Engineer: The target is a putative pterin-4-alpha-carbinolamine dehydratase from Burkholderiales.

Target sequence: MEGERAYTDSEIEVQLSELAGWSFRHGAIERTYAFRDYHDTIAFVNALAWMVHSEDHHPDLQVGYNRCAVRWNTHSVGGVSENDFVCAAKSDAVFARALG

Starting nanobody: QVQLQESGGGLVQAGGSLRLSCTTSGLTFKYYAISWFRQAPGEEREFVGAITSVYSVTDYADSVKGRFTISRDNAKNTFYLQMNSLKTEDTAVYYCAAIVFSSDSGGPPESYWGQGTQVTVSS

Analyst: Every structure and outcome here is predicted, not measured.

Engineer: Numbering each chain sequentially, the first step is D59N in the binder's CDR2. What happens?

Analyst: It is predicted to be harmless, but brings no gain and is not kept. D59 forms a salt bridge with target R97, whereas neutral asparagine only grazes that residue and nearby A93 and V94. The charge pair appears dispensable.

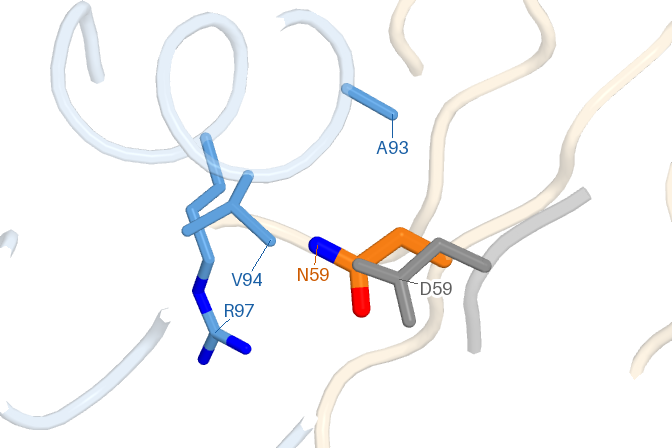
D59N beside target A93, V94 and R97, with the old side chain gray, the new one orange and target residues blue. The close-ups each come from a single predicted structure, whose polar contacts are dashed; the text follows the consensus of the predictions, so the two can differ.

Engineer: What about F101Y with G106T, both in CDR3?

Analyst: The pair is expected to hurt badly. F101 rests against target D92 and A96, and G106 makes backbone hydrogen bonds with the target strand at T32 and A34. The mutant cannot be placed reliably. A branched threonine might disturb that pairing, but either mutation could be responsible.

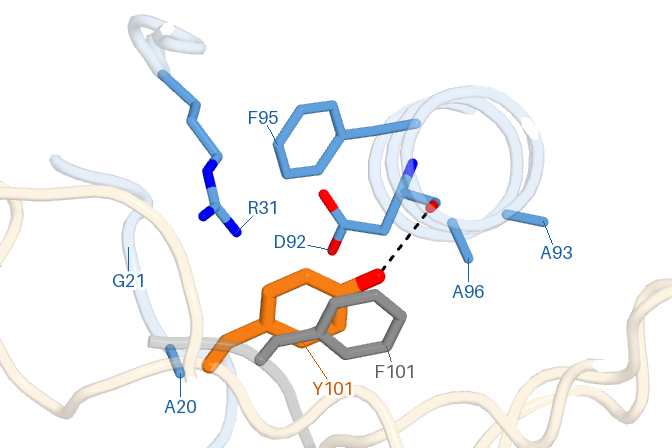
F101Y near target R31, D92, F95 and A96.

Engineer: And V57D in CDR2 with P109M in CDR3?

Analyst: That design is far less likely to bind, by the model. V57 lies against target A89 and K90, and P109 against target F95 and L99. Burying a charge or losing proline's rigidity could be costly, though no dependable structure emerges to show it.

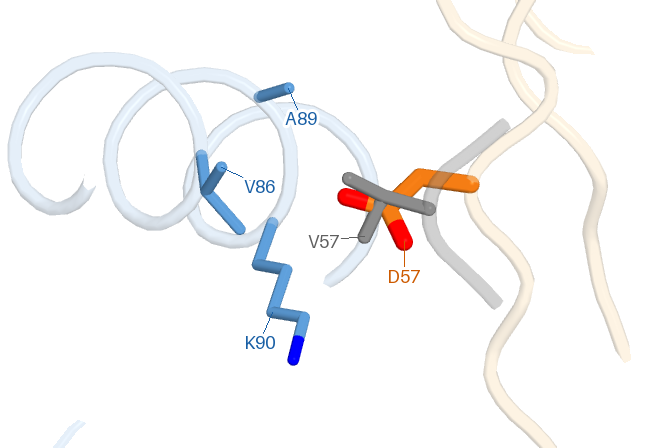
V57D beside target V86, A89 and K90.

Engineer: How does Y31K in CDR1 fare with F101I?

Analyst: It is computed to be strongly unfavorable. Y31 packs against target L19, A20 and D92 and hydrogen-bonds to D92, which binder F101 also touches. Both rings leave this patch at once, and the new arrangement is too uncertain to separate their effects.

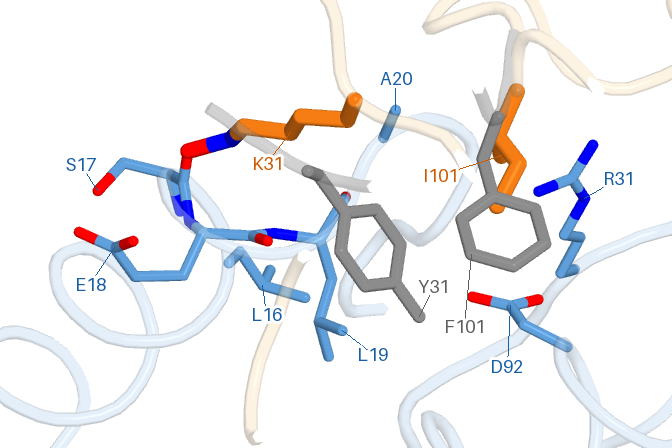
Y31K and F101I near target L19, A20, R31 and D92.

Engineer: What does Y55M in CDR2 do with S102N in CDR3?

Analyst: Together they are predicted to be harmful. Y55 hydrogen-bonds to target Q15 and covers L19, F85 and V86, while the binder's S102 backbone bonds to target R31. Methionine lacks tyrosine's hydroxyl, but without a trustworthy complex the cause stays open.

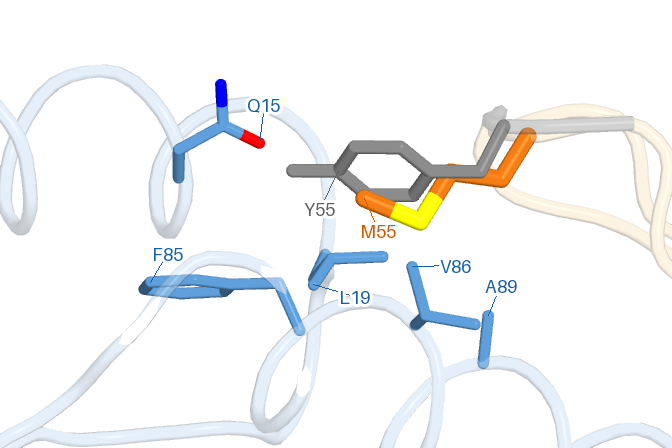
Y55M among target Q15, L19, F85 and V86.

Engineer: And Y31T alone?

Analyst: It is expected to hurt greatly, so the starting design still stands. No convincing placement remains. In this setting, the shorter threonine presumably cannot replace the ring's packing and its reach to target D92.

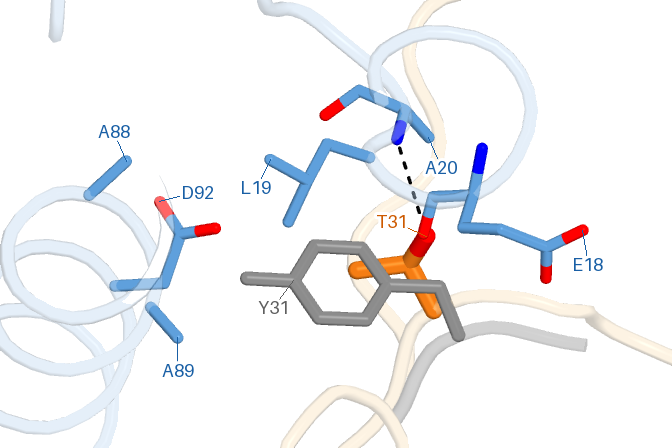
Y31T near target E18, L19, A20 and D92.

Engineer: What about A33V in CDR1?

Analyst: This is predicted to be helpful, and becomes the best design so far. Alanine has no consistent partner, but valine reaches target A96, plausibly filling a small nonpolar gap. Binder T52 and W113 also gain contacts with target A89 and G100, respectively, although binder V54 leaves target L19 and binder S102 loses its bond to target R31.

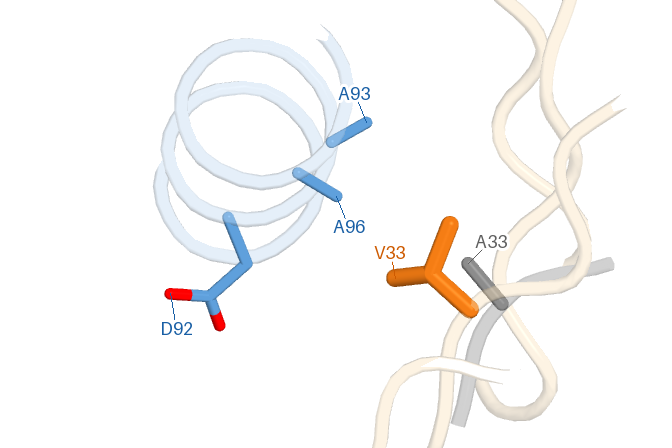
A33V beside target D92, A93 and A96.

Engineer: On that design, how do F101L and G106V do?

Analyst: They are computed to be unfavorable. F101 now touches target D92 and F95, and leucine keeps only D92. G106's backbone bond with target T32 gives way to a glancing contact with A34, suggesting that valine fits poorly along the strand. Binder W113 also leaves target G100.

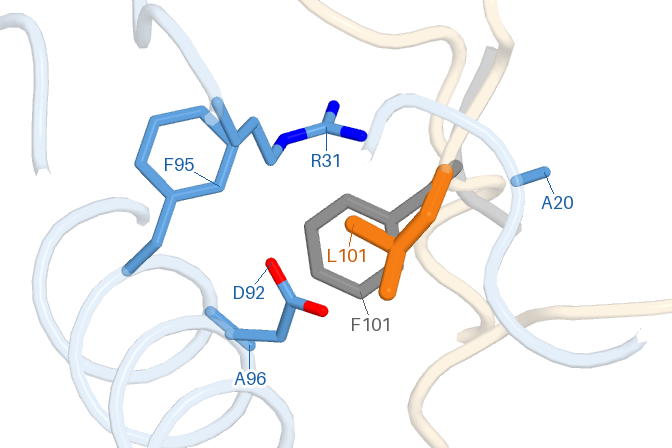
F101L near target D92, F95 and A96.

Engineer: What of V33Y, S35T, V54L and S103M, across all three CDRs?

Analyst: Binding becomes much less likely, by the model, with no reliable complex. Beforehand, V33 meets target A96 and V54 meets target E18, while both serines only brush the surface. Tyrosine may overfill valine's space, but this step does not isolate it.

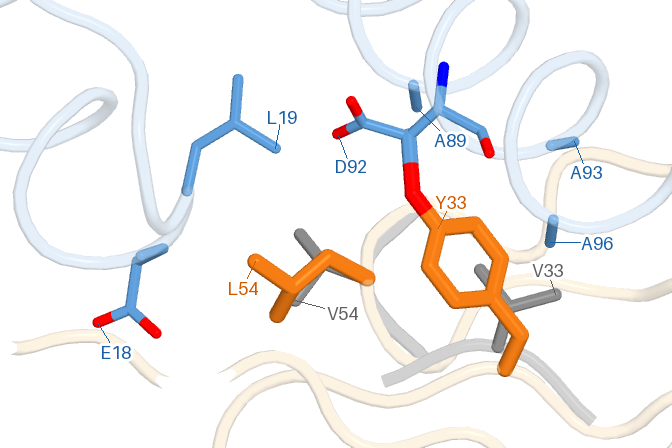
V33Y and V54L with target E18, L19, D92 and A96.

Engineer: And F101D with S102D?

Analyst: They are predicted to be very harmful. F101 packs against target D92 and F95, while S102 skims target A20, G21 and R31. Added negative charge near target D92 could be repelled, though the mutant's position is too uncertain to confirm that.

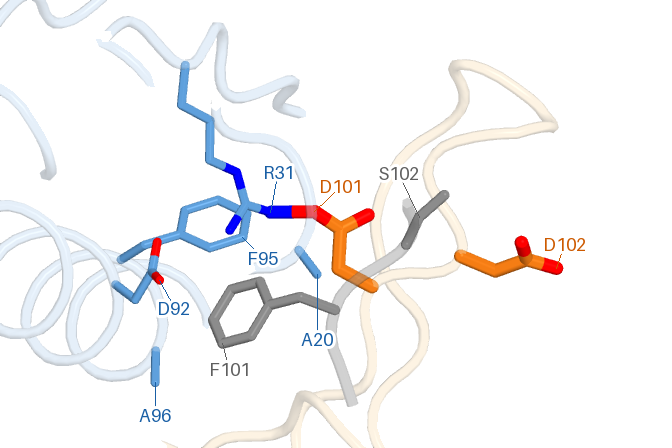
F101D and S102D near target A20, R31, D92 and F95.

Engineer: What does S105T in CDR3 do?

Analyst: It is expected to hurt. Serine hydrogen-bonds to the backbone of target T32, whereas threonine leans on target G21 instead. The extra methyl seems to trade a well-aimed bond for less useful packing.

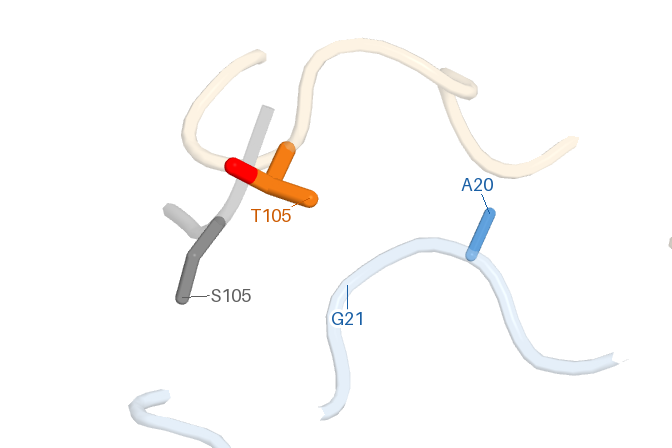
S105T near target A20 and G21, with the old binder laid onto the new pose.

Engineer: How about I99V and P109S, also in CDR3?

Analyst: The pair is computed to be favorable, and both carry forward. V99 keeps isoleucine's contacts with target A96 and L99, while S109 largely gives up proline's packing against target F95 and L99. Elsewhere, binder V33 gains target D92, binder V54 regains target L19, and binder S102 pairs backbones with target G21. The loop may settle better with less bulk and rigidity.

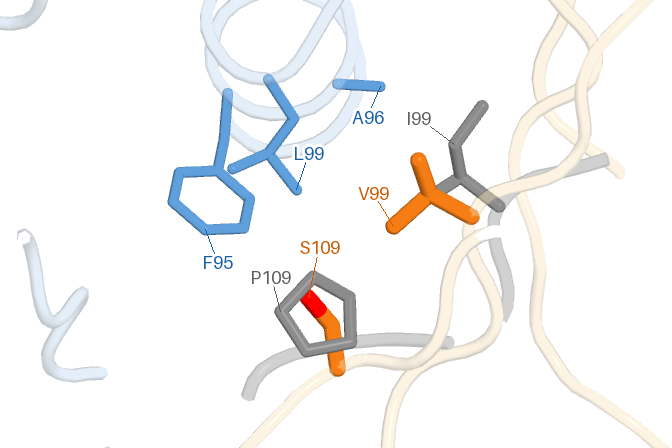
I99V and P109S beside target F95, A96 and L99.

Engineer: What happens with Y31T and D59Y together?

Analyst: The design is more likely to bind, by the model, and both are kept. T31 gives up tyrosine's bond to target D92 but hydrogen-bonds to the target backbone at E18 and A20. Y59 replaces the salt bridge with a hydrogen bond to target R97 and spreads over M51, A93, V94 and R97. Since Y31T alone is predicted to be very harmful in the starting design, its effect appears to depend on D59Y, the intervening mutations, or both.

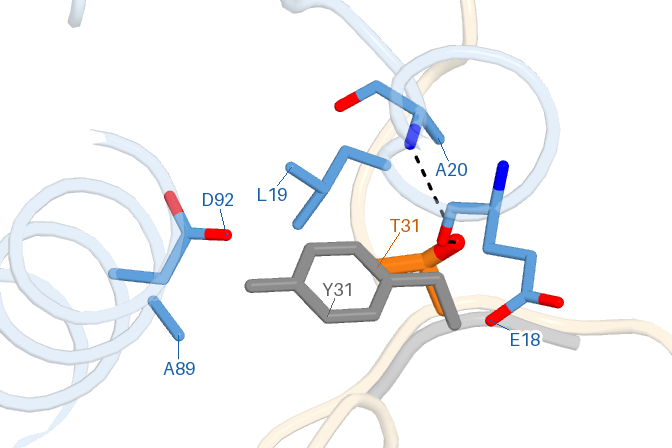
Y31T beside target E18, L19, A20 and D92.

Engineer: And V54F and Y55L in CDR2, with F101N and S111T in CDR3?

Analyst: The set is expected to help, making it the best design so far. F54 extends valine's contacts with target E18 and L19 to Q15 and F85. L55 loses tyrosine's bond to target Q15 but covers F85 and V86. N101 swaps aromatic packing for hydrogen bonds to target R31, D92 and the A20 backbone, which suits an amide that both donates and accepts. T111, like serine, hardly reaches target L99, and binder S109 gains a bond to target R31. No single mutation can take the credit.

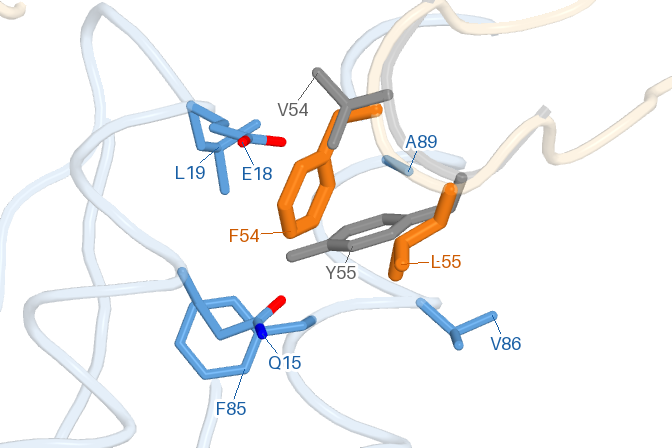
Y55L and V54F among target Q15, E18, L19, F85 and V86.

Engineer: What about T31H in CDR1 with S103T in CDR3?

Analyst: They are predicted to be harmful. Histidine bonds to target D92 and keeps the A20 backbone bond, but drops the one to E18. Binder N101 loses its bonds to target A20 and D92, suggesting competition for the same partners. Binder position 103 stays peripheral, and a new bond from binder D62 to target W50 does not compensate.

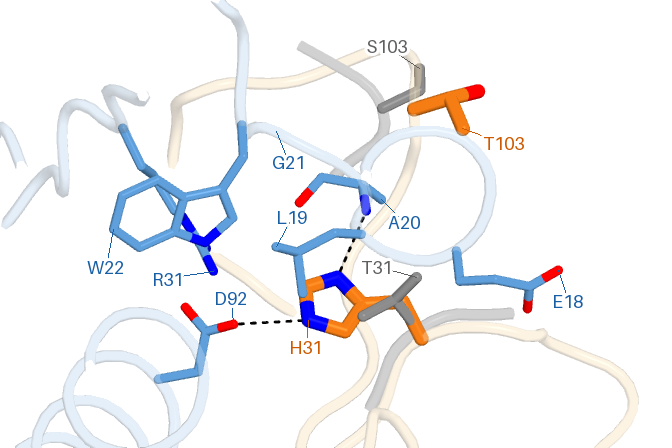
T31H and S103T near target E18, A20, G21 and D92.

Engineer: How does V33F fare?

Analyst: It is computed to be highly unfavorable. Valine nestles against target D92, A93 and A96, while phenylalanine meets F95, A96 and L99. Binder T52, L55 and V99 lose contacts with target A89, F85 and A96, respectively. Despite some new contacts, the ring seems to push the binder out of register along the helix.

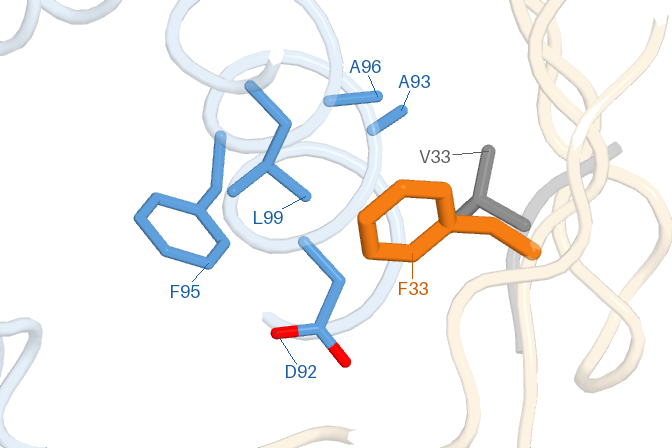
V33F beside target D92, A93, F95, A96 and L99.

Engineer: And S35G, F54L, L55N and S105D, across the three CDRs?

Analyst: They are expected to hurt severely. L54 keeps only target L19, polar N55 scarcely meets the hydrophobic target F85 and V86, and G35 loses a faint contact with target A96. D105 trades serine's bond to target T32 for a salt bridge with R25, but sits near the like-charged E30. Binder G106 also loses its bond to target T32. The damage may well be shared.

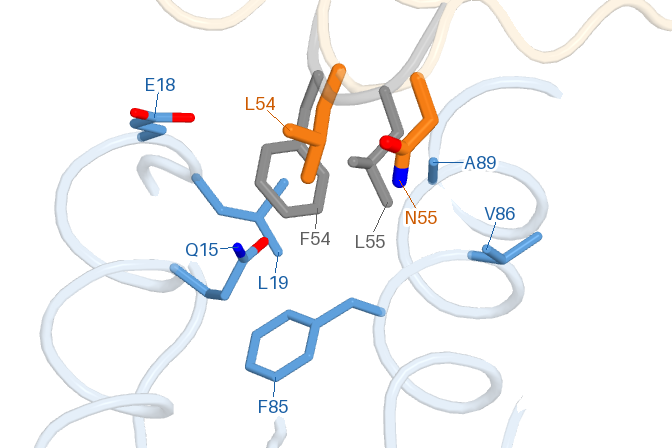
F54L and L55N near target Q15, L19, F85 and V86.

Engineer: Which design is best overall?

Analyst: The one carrying Y31T, A33V, V54F, Y55L, D59Y, I99V, F101N, P109S and S111T. By the model, it is far more likely to bind than the start, and its interface is predicted with confidence.

Final sequence: QVQLQESGGGLVQAGGSLRLSCTTSGLTFKTYVISWFRQAPGEEREFVGAITSFLSVTYYADSVKGRFTISRDNAKNTFYLQMNSLKTEDTAVYYCAAVVNSSDSGGPSETYWGQGTQVTVSS

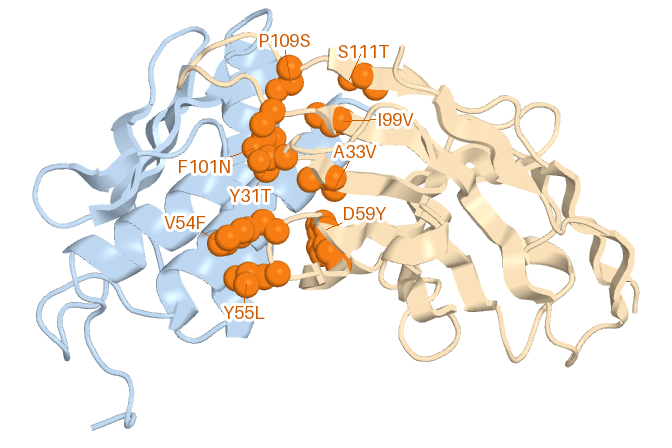
The whole final complex, with the target pale blue, the binder pale orange and side chains that differ from the start as orange spheres.

Engineer: What does this target want from a binder?

Analyst: The predictions favor well-fitted nonpolar packing along the target helix from F85 to L99. The clearest single gain is valine at binder position 33, against target A96. Within combinations, they favor an aromatic at binder 54 and leucine at 55 around target F85, tyrosine at binder 59 by target R97, and valine at binder 99. Binder V57 and framework F37, F47 and W113 extend that surface.

Beside the helix, they favor compact, neutral hydrogen-bonding groups: binder T31 and N101 near target A20, and binder S105 and G106 against target T32. T31 is favored only alongside other mutations.

They argue against large rings at binder 33 and threonine at 105. Less certainly, because those mutations come in groups, they also disfavor branched residues at binder 106, asparagine at 55, and negative charge at 57, 101, 102 or 105.